How does a small helical protein hold on to a surface that mixes oily side chains with positive charges? Nonpolar groups gain from being covered, while charged groups give up water reluctantly unless a partner replaces it. That is the problem posed by this site on a Rieske domain-containing protein from Ktedonobacterales.

The target sequence: MQYHVCHESDIPRGERRSYTVKNIPITLIHSEHGEFYAIYSICPHQRGPLGEGTLTGLTEANQPGDEFGYSRAGEIIRCPWHSFAFDVTTGSCLTAPDKYRVRTYQVKVDKQEVFLEI

The starting minibinder, 68 residues long: RFLNYRRRVKNREELAEFIEELIEFAEREGREELEALAEVMREFFEMGLLDDEMFEFHMDLIERAMNQ

The predicted pose of the binder on its target:
């Protein structure tokens, strides 16, 4: 089912905002690339408030000796309690992908209105 | 009825059975929001992360949804 959540301007790029959609705690993320993502707001590690987490990108080097690159700004959210970082596009925990995952939800934008599929 | 779960659920096997009963109930009643919450609990259960506090937290959400 598809549920209206907000207007896209309610969440500027690089920000996230927590909602309760049909009693489900869900966090919407507006990435720096202009995409919307949605994740379950409760961190699988001890119920931390993942939806209040810090949005970042990734710092990486692709090969030994390369300069560190920064990509995917606004696509990583870090739980404020124990700093587990989650990829908002897949729900996987970056540092413990075999242990922790959060549910993601499909987001649709139509005429600047943001809808969520549960 | 599911709301008396504290008397029913004493171990991991009973917890797994209870979660599946919740999902089946939500499917039968056409309650997508209840099904989604129960599926989150099942995912946490399968990860080994559905301890007493996580279970109680999610049952509170489910009870609120049922009372709408």
């Amino acid at each position: 089912m598809q549920y209206h959540v907000c207007h896209e301007s309610d969440i500027p790029r690089g920000e996230r905002r927590s909602y309760t959609v049909k009693n489900i705690p869900i966090t919407l993320i507006h990435s720096e690339h202009g995409e919307f993502y949605a994740i379950y707001s409760i961190c699988p590690h001890q119920r931390g408030p993942l939806g209040e987490g810090t949005l970042t990108g990734l710092t990486e080097a692709n090969q030994p000796g390369d300069e560190f690159g920064y990509s995917r700004a606004g696509e990583i959210i870090r739980c404020p309690w124990h700093s587990f970082a989650f990829d908002v596009t897949t729900g996987s925990c970056l540092t413990a992908p075999d242990k922790y995952r959060v549910r993601t939800y499909q987001v649709k934008v139509d005429k600047q209105e943001v809808f969520l599929e549960i | 009825r599911f709301l008396n779960y504290r008397r029913r659920v004493k171990n991991r096997e009973e917890l797994a059975e209870f979660i599946e009963e919740l999902i089946e109930f939500a499917e039968r009643e056409g309650r997508e929001e209840l099904e989604a919450l129960a599926e989150v609990m099942r995912e946490f259960f399968e990860m080994g992360l559905l301890d007493d506090e996580m279970f109680e937290f999610h049952m509170d959400l489910i009870e609120r949804a049922m009372n709408q």

Every structure and binding change here is computed, and none is measured in the lab. The binder's second and third helices, with the loop between them, face the target. Each variant edits the binder and is compared with the parent sequence, the best design up to that point.

In the starting binder, Leu37 rests on target Ile24, Met54 lies against target Pro44 and Arg47, and loop residue Asp51 has no regular partner. May I ask whether p.Leu37Phe/p.Asp51Trp/p.Met54Val is predicted to bind less or more avidly than the parent sequence? Far less avidly, with no reliable placement on the target. A short, branched valine may fail to cover what methionine does, but the three edits cannot be separated.

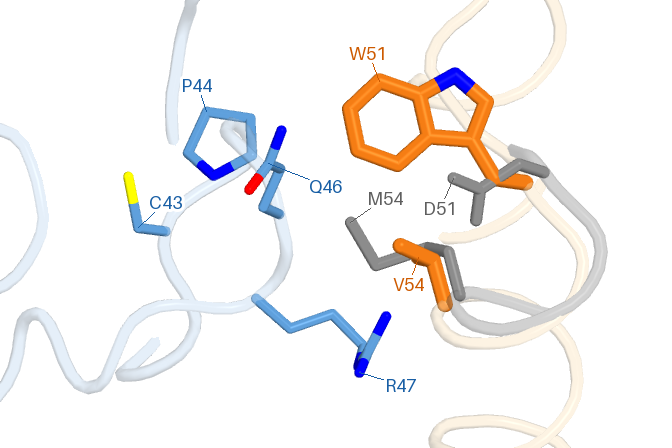
p.Asp51Trp and p.Met54Val, overlaid on the parent's pose near target Pro44 and Arg47, with old side chains gray, new ones orange and target residues blue. These views use one predicted model apiece and draw its polar contacts as dashes; a bond that most other predictions lack is treated as absent in the text.

Along the second helix, Glu33 touches target Lys22, Ala36 grazes target Ile24 and Ile118, and Glu43 forms a salt bridge with target Arg103. Does predicted binding survive p.Glu33Leu/p.Ala36Gly/p.Glu43Leu intact? No, it weakens greatly, and the binder's position becomes uncertain. Removing acids beside positive residues probably costs attraction, and glycine tends to loosen a helix.

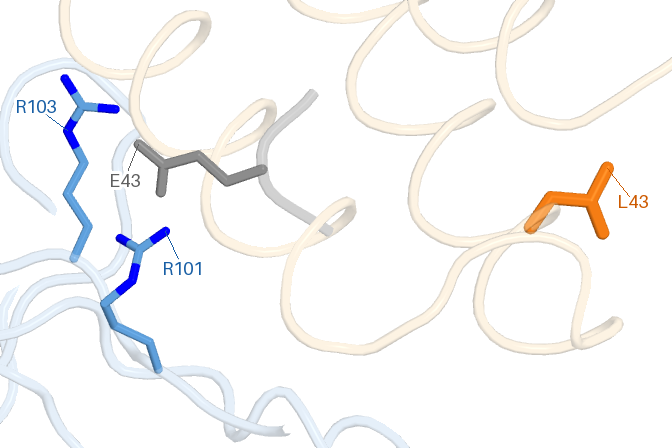
p.Glu43Leu, overlaid on the parent's pose beside target Arg101 and Arg103.

Binder Leu37 and Val40, a helical turn apart, cover target Ile24 and Tyr40 respectively. Is p.Leu37Val/p.Val40Phe predicted to be a tighter or a looser binder? Much looser, without a dependable bound structure. Both positions stay nonpolar, so shape is the likelier trouble: one side chain may fall short while the other crowds the tyrosine.

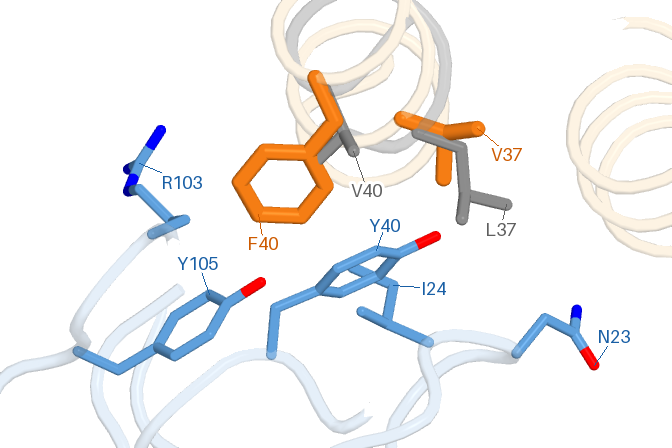
p.Leu37Val and p.Val40Phe with target Ile24 and Tyr40.

Binder Glu33 lies against target Lys22. So, p.Glu33Asp: good idea or bad idea for predicted binding? Good idea; computed affinity rises, and this becomes the parent sequence. Aspartate keeps the lysine contact and adds a hydrogen bond to target Asn23, while binder Ala36 settles onto target Ile24. The same charge on a shorter stalk seems to let the helix sit more snugly.

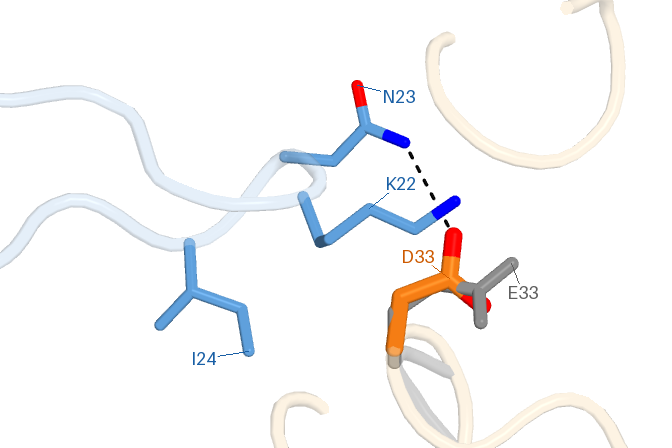
p.Glu33Asp beside target Lys22, Asn23 and Ile24.

Binder Ala36 and Leu37 now share target Ile24. Would you expect p.Ala36Glu/p.Leu37Phe to bind less or more avidly? About equally, in the prediction, so the parent stays. The glutamate reaches target Ile118, pairs with Arg103 and hydrogen-bonds to Tyr105, while the phenylalanine spreads across target Asn23, Ile24 and Pro25. Binder Leu61 loses Pro25, however, which may offset these additions. There is room here for larger side chains, with no evident reward.

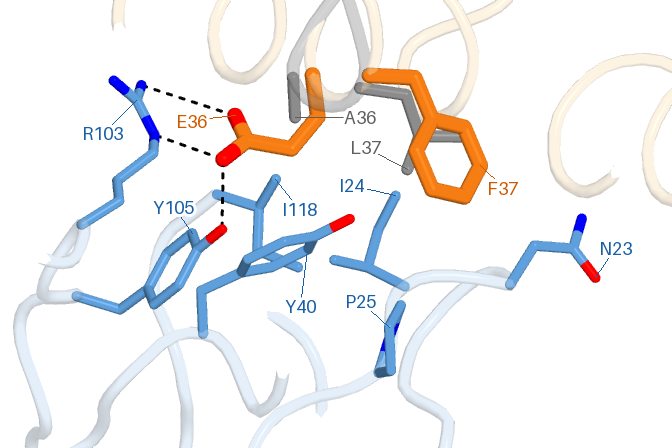
p.Ala36Glu and p.Leu37Phe among target Ile24, Pro25, Arg103 and Tyr105.

Glu46, in the binder's second helix, has no lasting contact with the target. Does modelled binding come through p.Glu46Lys intact? No, it weakens. The lysine finds no partner either, so direct contacts do not explain the loss. Target Arg101 is nearby, though, and a reversed charge could turn attraction at a distance into repulsion.

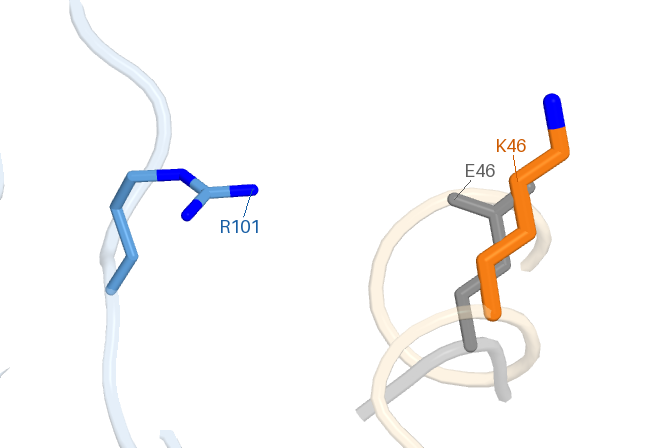
p.Glu46Lys near target Arg101.

Take the same uncontacted Glu46 together with binder Leu37, which sits on target Ile24. Relative to the parent sequence, is p.Leu37Arg/p.Glu46Lys computed to be tighter or looser? Far looser, with no convincing docked arrangement. The lysine already hurts alone, and the arginine probably adds to the damage by putting a charge on a nonpolar patch close to target Lys22.

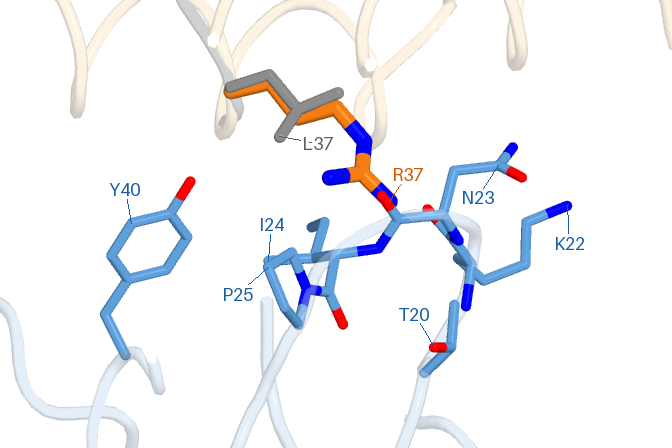
p.Leu37Arg, overlaid on the parent's pose near target Lys22, Ile24 and Pro25.

Binder Tyr5 makes no regular contact, while Leu49, in the loop between the contacting helices, leans on target Tyr100. What about p.Tyr5Met/p.Leu49Val, good idea or bad? Good idea: predicted affinity rises sharply, and both edits enter the parent sequence. Val49 touches target Pro44 as well as Tyr100, binder Met47 also reaches Pro44, and binder Glu46 gains a salt bridge to target Arg101. A smaller loop residue may allow a closer approach. Met5 stays off the interface, but an indirect contribution cannot be excluded.

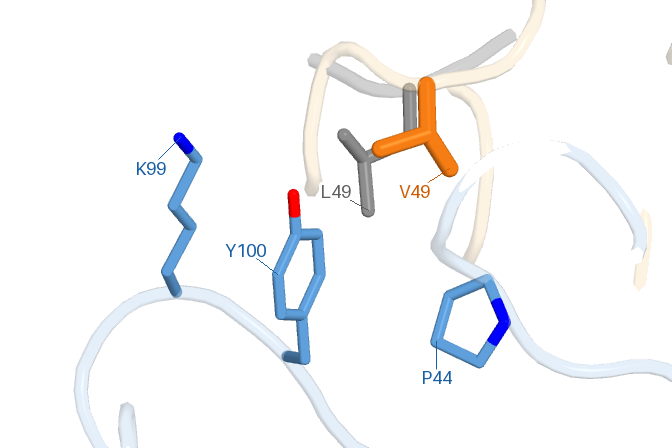
p.Leu49Val with target Pro44, Lys99 and Tyr100.

In this parent, Glu43 pairs with target Arg103, Met47 spans target Pro44, Tyr100 and Arg101, and Met54 covers target Pro44 and Arg47. Can you tell whether p.Glu43Tyr/p.Met47Leu/p.Met54Asp is predicted to bind less or more avidly? Much less avidly. The tyrosine hydrogen-bonds to the backbone of target Val102, and binder Asp54 and Asp51 pair with target Arg47. But binder positions 47, 49 and 54 all leave Pro44, and the salt bridges from binder positions 39, 43 and 46 disappear. The new polar contacts apparently cannot repay those losses.

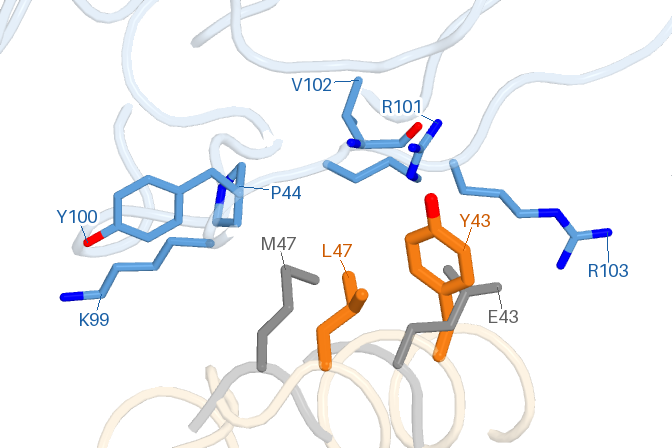
p.Glu43Tyr and p.Met47Leu near target Pro44, Tyr100, Arg101 and Arg103.

Binder Val40 sits on target Tyr40, and Val49 on target Pro44 and Tyr100. Does predicted binding withstand p.Val40Phe/p.Val49Tyr? No, it falls steeply, and no trustworthy complex emerges. Aromatic rings may be too bulky where valines fit. Both variants carrying Phe40 fare badly, although each has another edit that could be responsible.

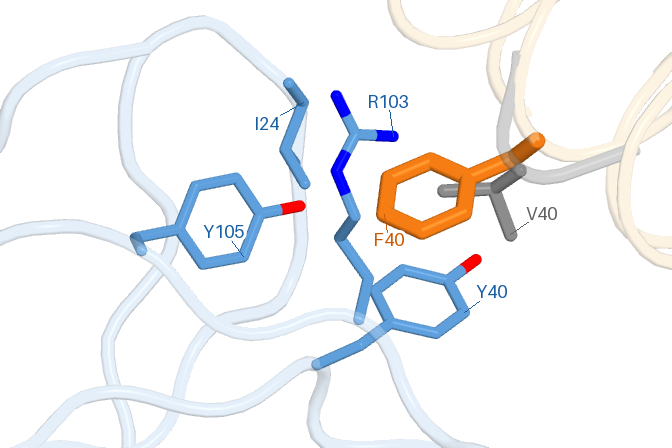
p.Val40Phe beside target Ile24, Tyr40, Arg103 and Tyr105.

Binder Glu39 pairs with target Arg103, Met47 covers target Pro44, Tyr100 and Arg101, and Ala65, in the third helix, touches target Asn23. Is p.Glu39Leu/p.Met47Leu/p.Ala65Arg modelled as tighter or looser? Much looser, and where it sits is unclear. Leucine cannot make the salt bridge at 39 and may lack methionine's reach at 47, while the arginine adds positive charge facing an already positive site.

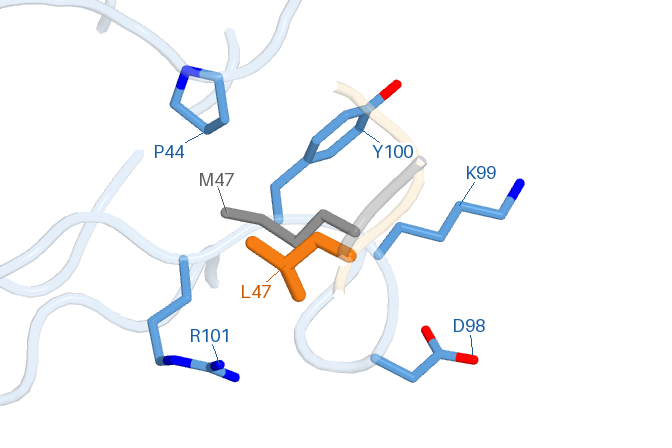
p.Met47Leu near target Pro44, Lys99, Tyr100 and Arg101.

Binder Leu3 has no regular partner, Glu32 touches target Met1 and hydrogen-bonds to target Tyr3, and Glu43 pairs with target Arg103. Is p.Leu3Ile/p.Glu32Asp/p.Glu43Asp a good or a bad idea? A good one; predicted affinity rises, and all three edits are carried forward. Asp43 bridges both target Arg101 and Arg103, and binder Met47 adds target Lys99. Ile3 remains uninvolved, Asp32 only brushes the target, binder Asp33 loses its hydrogen bond, and binder Glu53 lies less closely against target Arg47. The shared salt bridge is the most plausible gain, though it is not tested alone.

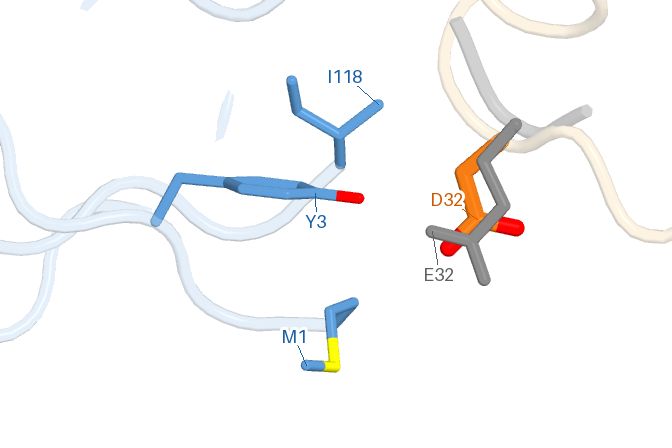
p.Glu32Asp near target Met1, Tyr3 and Ile118.

Asp60, on the binder's third helix, makes no persistent contact. Should p.Asp60Arg bind less or more avidly than the parent sequence? About equally, by computation, and it is not kept. The arginine has no partner either. Unlike position 46, this one has no target residue close by, which probably makes charge reversal harmless.

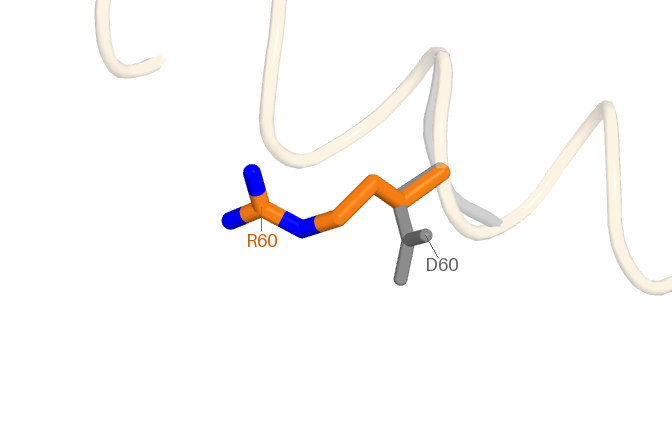
p.Asp60Arg, with no target residue close enough to show.

Binder Phe57 lies against target Ile42 and Arg47. Does expected binding survive p.Phe57Leu? Yes, essentially intact, and the parent stands. Leucine keeps both contacts, and binder Glu53 moves back against Arg47. Nonpolar cover seems sufficient here, with no need for a ring.

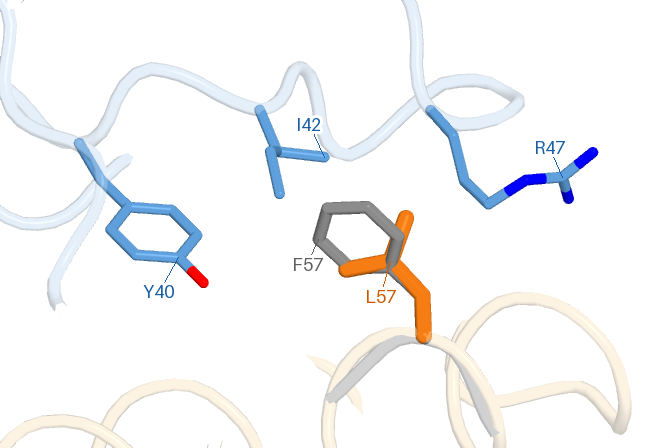
p.Phe57Leu with target Tyr40, Ile42 and Arg47.

Binder Asn4, in the opening loop, and Glu24 and Phe25, in the first helix, have no steady hold on the target. Is p.Asn4His/p.Glu24Arg/p.Phe25Tyr predicted to be tighter or looser? Neither; it roughly matches the parent sequence, which is retained. The replacements also stay out of the interface, presumably leaving the binding face undisturbed.

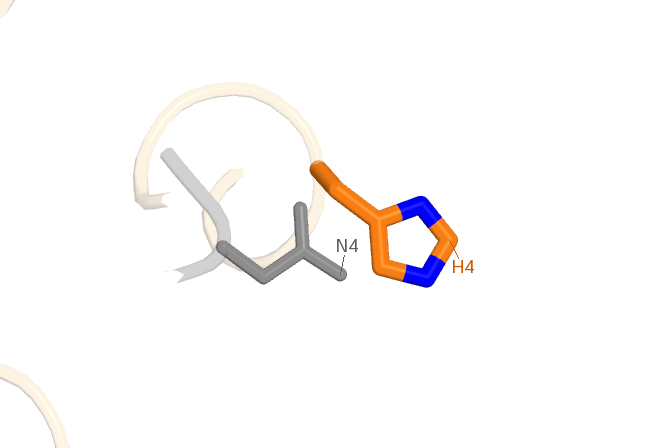
p.Asn4His, with the old binder overlaid on the new pose and no target residue near enough to show.

Binder Asp33 still touches target Lys22. Now, p.Asp33Met: good idea or bad for modelled binding? Bad idea; it drops a long way. Methionine makes no stable contact, and the binder adopts a different pose. Since this edit stands alone, it suggests that a short acid beside the lysine helps position the whole helix, consistent with the poor result for the variant carrying Leu33.

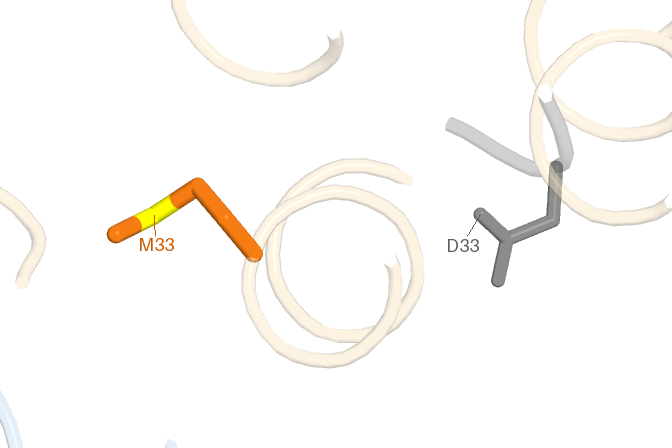
p.Asp33Met, with the old binder overlaid on the new pose and no target residue near enough to show.

Binder Glu17 and Glu24 lie in the first helix without target partners, while Phe57 covers target Ile42 and Arg47. May I ask whether p.Glu17Arg/p.Glu24Arg/p.Phe57Leu is predicted to bind less or more avidly? About equally, so the parent is unchanged. Leu57 keeps its contacts as before, and neither arginine engages the target. Added positive charge appears acceptable away from the site.

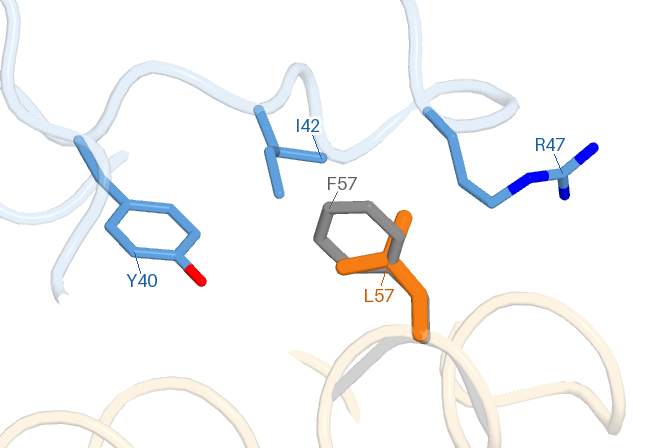
p.Phe57Leu beside target Ile42 and Arg47.

Binder Val49 touches target Pro44 and Tyr100, and Glu53 forms a salt bridge with target Arg47. Does computed binding survive p.Val49Asp/p.Glu53Tyr intact? No, it weakens severely. Asp49 keeps Pro44 but loses Tyr100, and Tyr53 lies on Arg47 without balancing its charge. Binder Met54 shifts from Pro44 to target Ile42, Phe57 leaves Arg47, and Asp32 gains a hydrogen bond to target Tyr3. A charge against the nonpolar patch and a lost ion pair are both plausible costs.

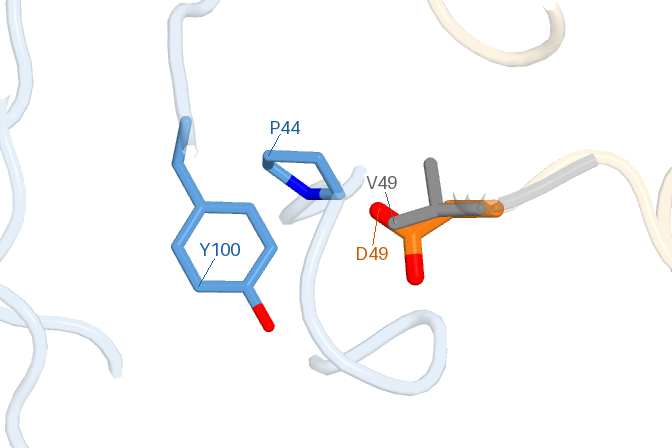
p.Val49Asp with target Pro44 and Tyr100.

Binder Leu37 rests on target Ile24, Asp43 bridges target Arg101 and Arg103, and Ala65 touches target Asn23. Is p.Leu37Val/p.Asp43Leu/p.Ala65Leu predicted to bind more tightly or more loosely? Far more loosely. Val37 and Leu65 keep the old partners, and Leu43 lies along target Arg101, Val102 and Arg103, but the salt bridges at 43 are gone, as is that of binder Glu46. Covering the arginines without compensating their charge is the likeliest cost.

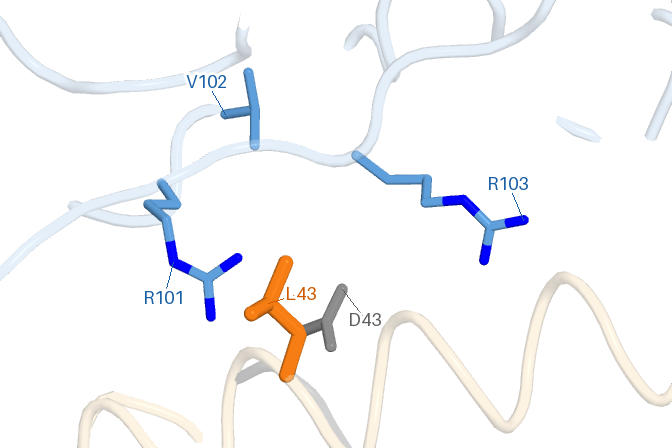
p.Asp43Leu beside target Arg101, Val102 and Arg103.

The best design overall therefore carries p.Leu3Ile/p.Tyr5Met/p.Glu32Asp/p.Glu33Asp/p.Glu43Asp/p.Leu49Val. It is predicted to bind far better than the starting design, with a confidently modelled interface.

Its sequence: RFINMRRRVKNREELAEFIEELIEFAEREGRDDLEALAEVMRDFFEMGVLDDEMFEFHMDLIERAMNQ

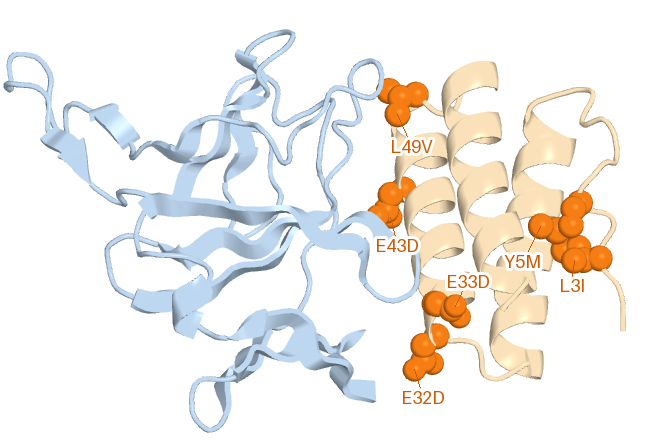
The final complex, with the target pale blue, the binder pale orange and side chains that differ from the start as orange spheres.

What, then, does this target want? The predictions favor a closely fitted nonpolar center. Binder Leu37 covers target Ile24, while Val40, Phe44 and His58 meet target Tyr40, and Phe44, Met47, Val49 and Met54 gather around target Pro44. Valine suits 40 and 49, and flexible methionine suits 47 and 54, although the evidence comes from combined edits. Position 57 accepts leucine or phenylalanine, and 37 accepts phenylalanine in at least one combination. Binder Leu61, Ala65 and Gln68 extend the interface to target Pro25 and Asn23.

Around that center, the predictions favor acids: binder Asp33 beside target Lys22, Glu39, Asp43 and Glu46 facing target Arg101 and Arg103, and Glu53 paired with target Arg47. They disfavor replacing those acids with uncharged side chains or, at 46, with lysine. They also suggest avoiding charges in the nonpolar center and aromatic bulk at 40 or 49, while leaving freedom of charge at remote positions such as binder 17, 24 and 60.